The target was a colicin D immunity protein domain-containing protein from the Rhizobium/Agrobacterium group.

Target sequence: MKKIDDLIASVQSIHGRYAAGRMERETVREWVLGLGGYPSPFAEALAIAMDWFRGKHDLDAEDLKTRDLAVLKAIAEAAET

Starting nanobody binder, numbered sequentially along the chain: QVQLVESGGGLVQAGDSLRLSCAASGRTARIWTMAWFRQAPGKEREFVAAISWYNDNTYYADSVRGRFTISKDNAKNTVNLRMNSLKSEDTAIYYCAAGLKVRPLRLVTEGTVDYWGQGTQVTVSS

Here is the predicted structure of the unmutated complex.
Amino acid sequence: MKKIDDLIASVQSIHGRYAAGRMERETVREWVLGLGGYPSPFAEALAIAMDWFRGKHDLDAEDLKTRDLAVLKAIAEAAET
Amino acid sequence: QVQLVESGGGLVQAGDSLRLSCAASGRTARIWTMAWFRQAPGKEREFVAAISWYNDNTYYADSVRGRFTISKDNAKNTVNLRMNSLKSEDTAIYYCAAGLKVRPLRLVTEGTVDYWGQGTQVTVSS
């Protein structure tokens, strides 16, 4: 059984490094798409994130990064709803 | 900042259809969810329908499912609510709402809304 605390810590680390420009978007995408095996509410937040990163979006780079970060944040905050 | 303006309200008869529109302006690229809420006299504002801004996912309150259709036009930054088979209990002020946070549509509530329109009156007479 995967630990929720490990997921949250990993997402927060990825979010911070991506926000700071220390991680490429493709690395973030690959990491998100490799996740699985978590219960609700995290399963639902992950499904949203996977759908987002699989898709193409007609956004400029600043807006795209803002949305990427919001999607990652939603995973970490899934239990707070 | 996001500004929301509703239009299309009016007086109709039970059984009629009506189409509401909501025009979004300002920093609309940050919107994640658009929704409609409504408030009848003496009642709390309640959720009606929501749509994801970046895909075609929708969610409806049970009381309107099958009768109301939410849709969007991203080119015009508009969201529409087509209301069919209107009943007197649908009488309310209808509010357009926008949320910036990423969340499942089923979790959209009044408390999750970041921006509200001024509302448009829909009155259904029997």
């Amino acid at each position: 059984m995967k630990k929720i605390d490990d997921l949250i810590a990993s997402v927060q680390s990825i979010h911070g490094r991506y926000a700071a420009g220390r991680m490429e978007r493709e690395t973030v995408r690959e990491w998100v798409l490799g996740l699985g095996g978590y219960p609700s509410p995290f399963a639902e937040a992950l499904a949203i994130a996977m759908d987002w990163f699989r898709g193409k979006h007609d956004l400029d780079a600043e807006d795209l990064k803002t949305r990427d970060l919001a999607v990652l944040k939603a995973i970490a905050e899934a239990a707070e709803t | 900042q996001v500004q929301l303006v509703e239009s299309g309200g009016g007086l109709v008869q039970a059984g009629d259809s009506l189409r509401l529109s909501c025009a979004a302006s300002g920093r609309t690229a940050r919107i994640w969810t658009m929704a409609w809420f409504r408030q009848a006299p003496g009642k709390e504002r309640e959720f009606v329908a929501a749509i994801s801004w970046y895909n075609d996912n929708t969610y409806y309150a049970d009381s309107v499912r099958g009768r109301f259709t939410i849709s969007k036009d991203n080119a015009k930054n508009t969201v529409n609510l087509r209301m069919n088979s209107l009943k007197s209990e649908d009488t309310a002020i209808y509010y357009c709402a926008a949320g910036l946070k990423v969340r499942p549509l089923r979790l959209v509530t009044e408390g999750t809304v970041d921006y509200w329109g001024q509302g448009t009156q829909v009155t259904v007479s029997s």

All structures and binding changes were predicted by a computational model, not measured.

Round 1 tried L100→A in the binder's CDR3, where L100 made a backbone hydrogen bond to target R67. The variant's affinity was estimated to be lower than that of the parent sequence, which was kept. A100 had no steady contact, although the backbones of binder A29 and I31 now bonded to R67. Since the lost bond belonged to the backbone, the leucine side chain may have helped indirectly by holding the loop in shape.

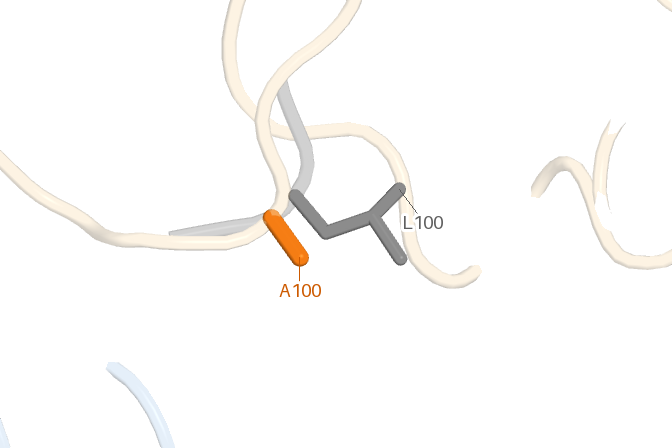
L100→A, with the old side chain gray and the new one orange; target residues, blue in other close-ups, were too distant to draw. The close-ups each come from a single predicted structure, whose polar contacts are dashed; only those that persist from model to model count as bonds in the text.

Round 2 tried L107→R in CDR3, where the leucine grazed target T81. Set against the parent sequence, the variant was predicted to match it and was not kept. R107 formed a salt bridge with target E44, which perhaps added little because binder R106 already paired with that charge.

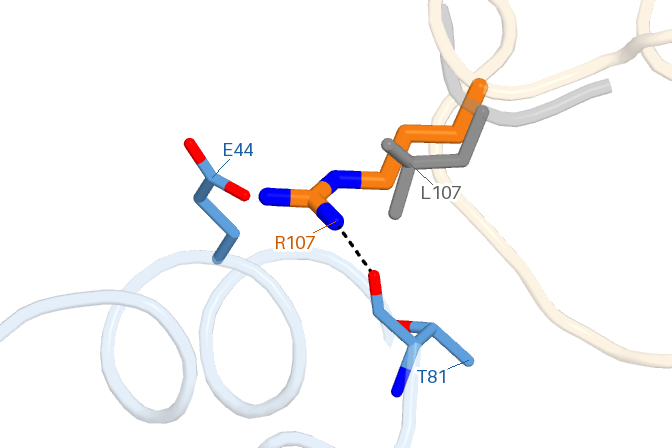
L107→R with target E44 and T81.

Round 3 tried R30→L in CDR1, whose backbone bonded to target R67. Carrying this change, the binder was predicted to bind better, and it became the parent sequence. L30 kept the bond, and binder R27 gained a salt bridge with target D63. Removing a positive charge near R67 may have eased repulsion and let the loop settle.

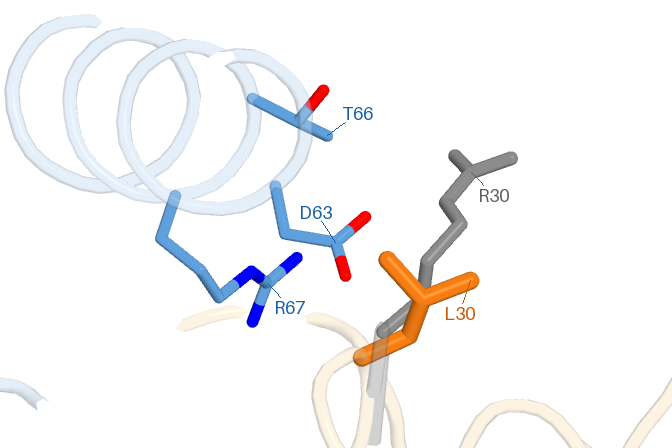
R30→L with target D63, T66 and R67.

Round 4 repeated L100→A, with L100 still bonded through its backbone to target R67. Estimated affinity fell below that of the parent sequence, and the change was dropped. A100 again lacked a steady contact. Binder L30 lost its bond to R67 and binder R27 its bridge to target D63, while binder I31 and W32 gained contacts with R67, suggesting that the disturbance spread to CDR1.

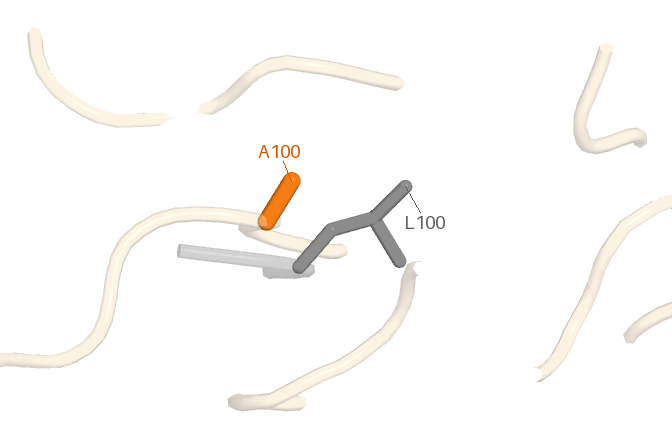
L100→A, with no target residue near enough to draw.

Round 5 tried N55→G in CDR2, where the asparagine hydrogen-bonded to target D51. The variant was predicted to outperform the parent sequence and replaced it. G55 made no lasting contact, while binder L30 gained packing against target T66 and binder W32 lost it against target I48. Glycine's backbone freedom may have been worth more than the hydrogen bond.

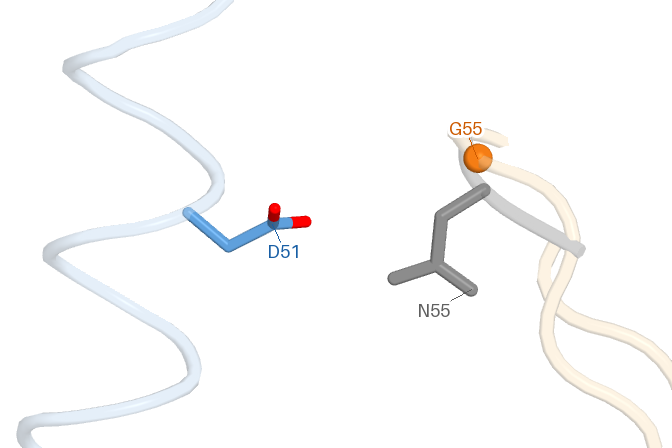
N55→G with target D51.

Round 6 applied L100→A to this new parent sequence, where the backbone bond to target R67 persisted. With the alanine, the binder was expected to bind far worse, so L100 stayed. The model could not place the variant reliably, leaving no contacts to explain the size of the drop.

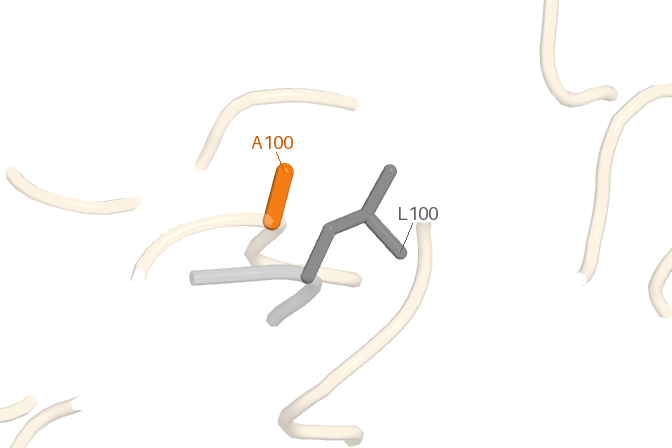
L100→A, with no target residue within drawing range.

Round 7 tried P104→G in CDR3, where the proline lay against target E44 and I48. Estimated affinity was far below that of the parent sequence, and the change was discarded. No dependable binding arrangement emerged. Glycine probably removed both a packing surface and the ring's restraint on the loop.

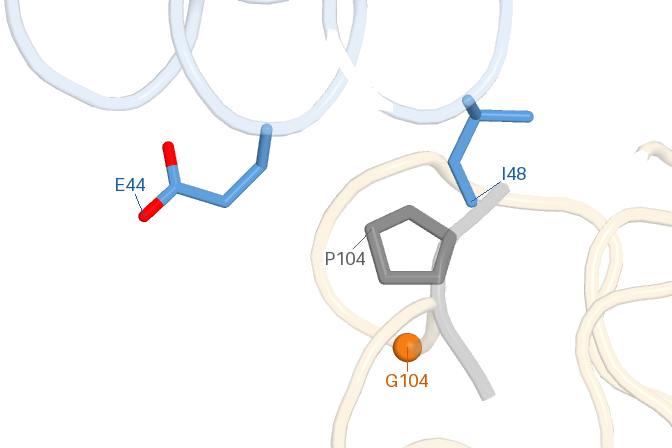
P104→G with target E44 and I48.

Round 8 tried V102→I in CDR3, where the valine sat against target helix residues A70, V71 and A74. The variant was predicted to fall far short of the parent sequence and was set aside. Its placement was uncertain, but this small nonpolar patch may have lacked room for even one more carbon.

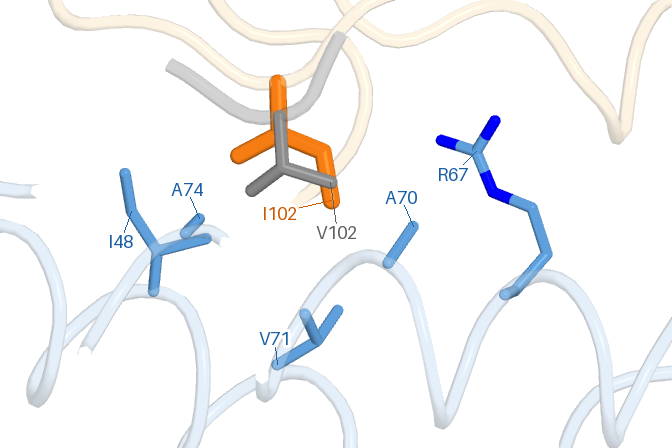
V102→I with target I48, R67, A70, V71 and A74.

Round 9 combined A29→L, Y54→H and L100→R. A29 in CDR1 had touched target D63, Y54 in CDR2 had rested on target W52, L59 and R67, and the L100 backbone had bonded to R67. Carrying all three, the binder was predicted to bind far worse than the parent sequence, and none was kept. No reliable complex emerged. Crowding at 29, poorer packing at 54 or repulsion between the new arginine and R67 could each have contributed.

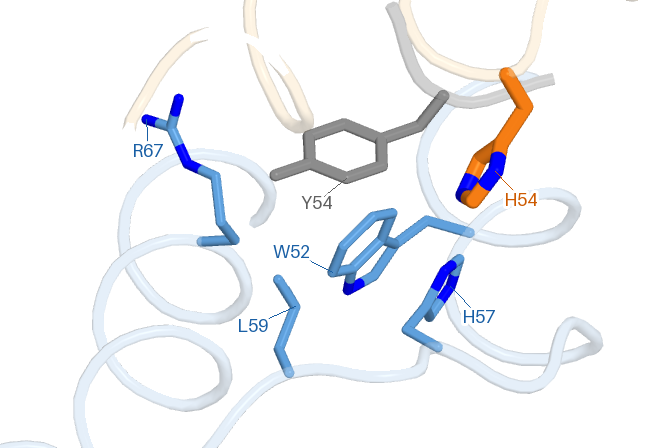
Y54→H with target W52, H57, L59 and R67, the variant overlaid on the parent pose.

Round 10 tried L100→V, again at the backbone contact with target R67. Affinity was estimated to be close to that of the parent sequence, which was retained. V100 preserved the bond, though binder L30 lost its packing against target T66. A branched nonpolar side chain apparently supported this version of the loop where alanine had not.

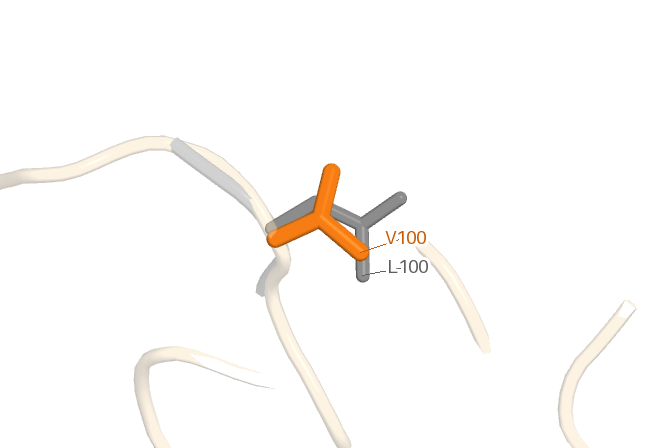
L100→V, with no target residue close enough to show.

Round 11 tried W32→P in CDR1, where the tryptophan lay against target W52 and V71. The variant was predicted to trail the parent sequence by a wide margin and was rejected. It could not be positioned with confidence. Proline likely left the nonpolar surface uncovered and may also have bent the backbone.

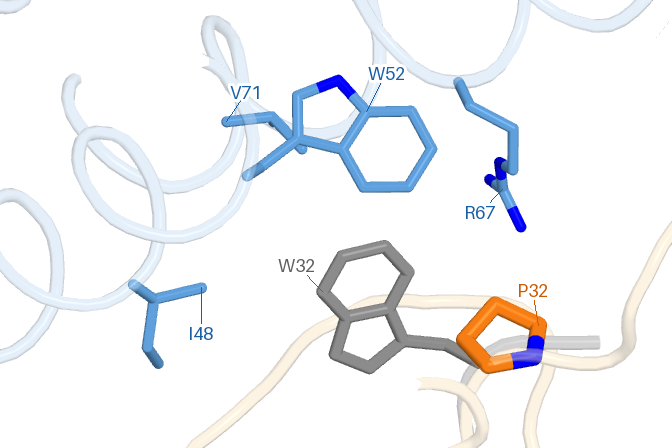
W32→P with target I48, W52, R67 and V71, the variant overlaid on the parent pose.

Round 12 tried R106→L in CDR3, at the salt bridge with target E44. With leucine there, the binder was expected to bind far worse than the parent sequence, so R106 stayed. L106 found no steady partner, and packing was lost between binder P104 and E44 and between binder L30 and target T66. The charge pair probably anchored this part of CDR3.

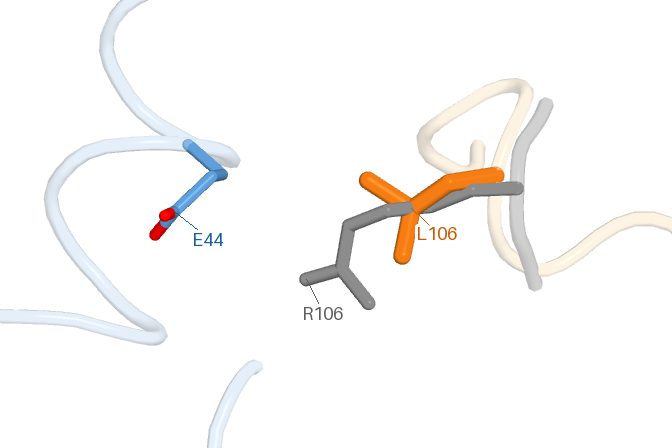
R106→L with target E44.

Round 13 tried R103→L in CDR3, where the arginine only brushed target I48. The variant's estimated affinity exceeded that of the parent sequence, and the change was carried forward. L103 touched I48 just as lightly, so the contacts did not explain the gain.

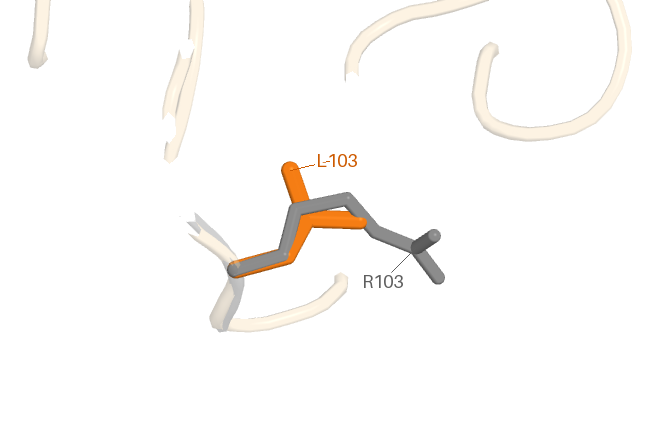
R103→L, with no target residue near enough to draw.

Round 14 combined G99→Q, L100→A and L107→R in CDR3. G99 had no steady contact, the L100 backbone bonded to target R67, and L107 rested on target T81. The set was predicted to outperform the parent sequence, and all three were kept. Q99 still had no steady partner, A100 retained the backbone bond, and R107 both packed against and hydrogen-bonded to T81. Binder R27 gained a hydrogen bond to target T66, while binder P104 lost contact with target E44. No single change could be credited, but the altered loop may have held its shape without a large side chain at 100.

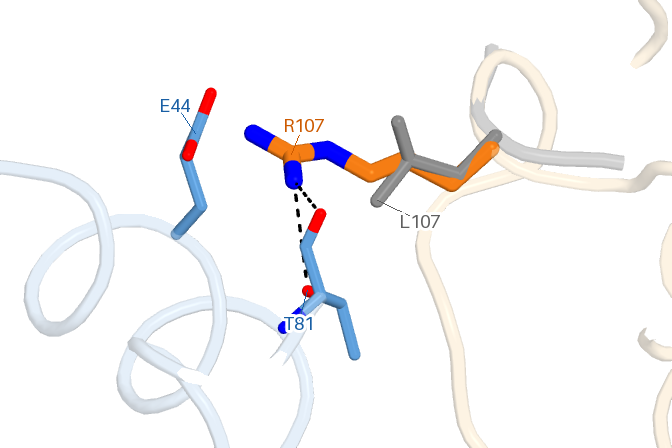
L107→R with target E44 and T81.

Round 15 tried Y54→V in CDR2, where the tyrosine covered target W52 and L59. Carrying valine, the binder was predicted to bind far worse than the parent sequence, and the change was dropped. V54 touched target W52 and R67 but no longer L59. Binder L30 and A100 lost their backbone bonds to R67, and binder R27 its bridge to target D63, despite new contacts from binder I31, W32 and V102. Losing the aromatic ring's reach seemed to shift the wider interface.

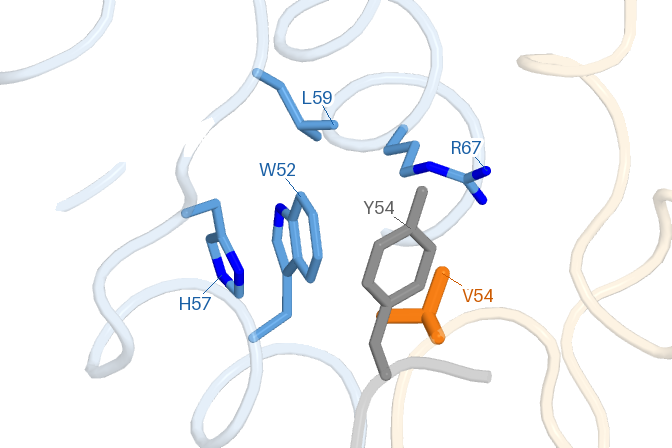
Y54→V with target W52, H57, L59 and R67.

Round 16 tried A29→V in CDR1, where the alanine sat against target D63. Affinity was estimated to be far lower than that of the parent sequence, so A29 stayed. The model found no trustworthy placement. The site may only have had room for a small side chain, consistent with the leucine-containing variant of round 9.

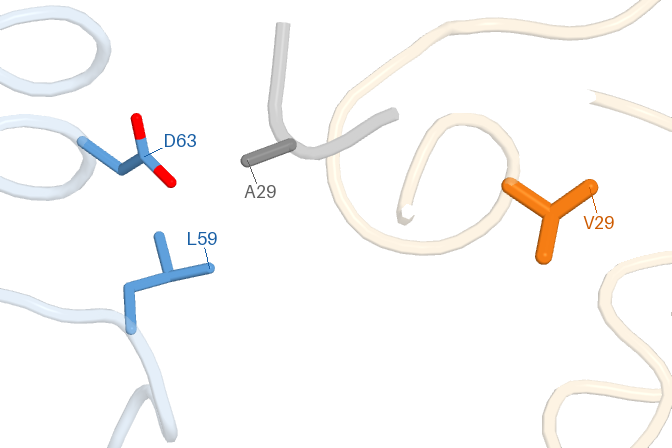
A29→V with target L59 and D63, the variant overlaid on the parent pose.

Round 17 combined R27→P and I31→L in CDR1 with P104→T in CDR3. R27 had bridged to target D63 and bonded to target T66, I31 had grazed target R67, and P104 had rested on target I48. The set was predicted to fall far behind the parent sequence and was discarded. No convincing complex was obtained. Losing the polar contacts of R27 or the ring of P104 could have been responsible, but the changes could not be separated.

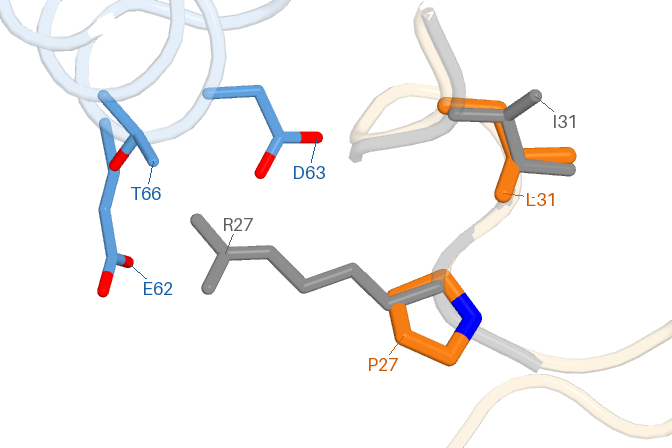
R27→P and I31→L with target E62, D63 and T66, the variant overlaid on the parent pose.

The best design came from round 14 and carried R30→L, N55→G, G99→Q, L100→A, R103→L and L107→R. It had a confidently modelled interface and was predicted to bind far better than the start.

Final sequence: QVQLVESGGGLVQAGDSLRLSCAASGRTALIWTMAWFRQAPGKEREFVAAISWYGDNTYYADSVRGRFTISKDNAKNTVNLRMNSLKSEDTAIYYCAAQAKVLPLRRVTEGTVDYWGQGTQVTVSS

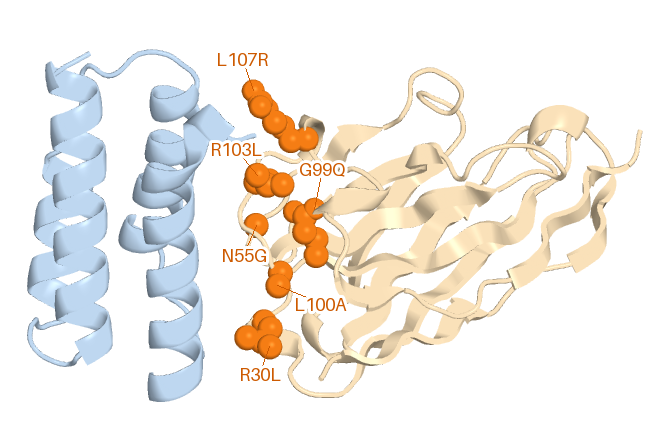
The final complex, with the target pale blue, the binder pale orange and side chains differing from the start as orange spheres.

Overall, the predictions favored large aromatics at binder 32 and 54, with W32 against target I48, W52 and V71, and Y54 against target W52 and L59. They favored compact residues at the apparently tight spots: binder A29 against target D63, V102 against target A70, V71 and A74, and P104 against target I48. Around this core, positively charged binder R27, R106 and the untested K101 paired with target D63, E44 and E77, respectively, while the backbones of binder 30 and 100 held target R67.

The predictions also preferred leucine to arginine at binder 30 and 103, and glycine at 55. Alanine at 100 was tolerated only in the loop that also carried Q99, L103 and R107, the last two lying against target T81. The changes to avoid were enlarging binder 29 or 102, removing the rings at 32, 54 or 104, and losing the charge at 106.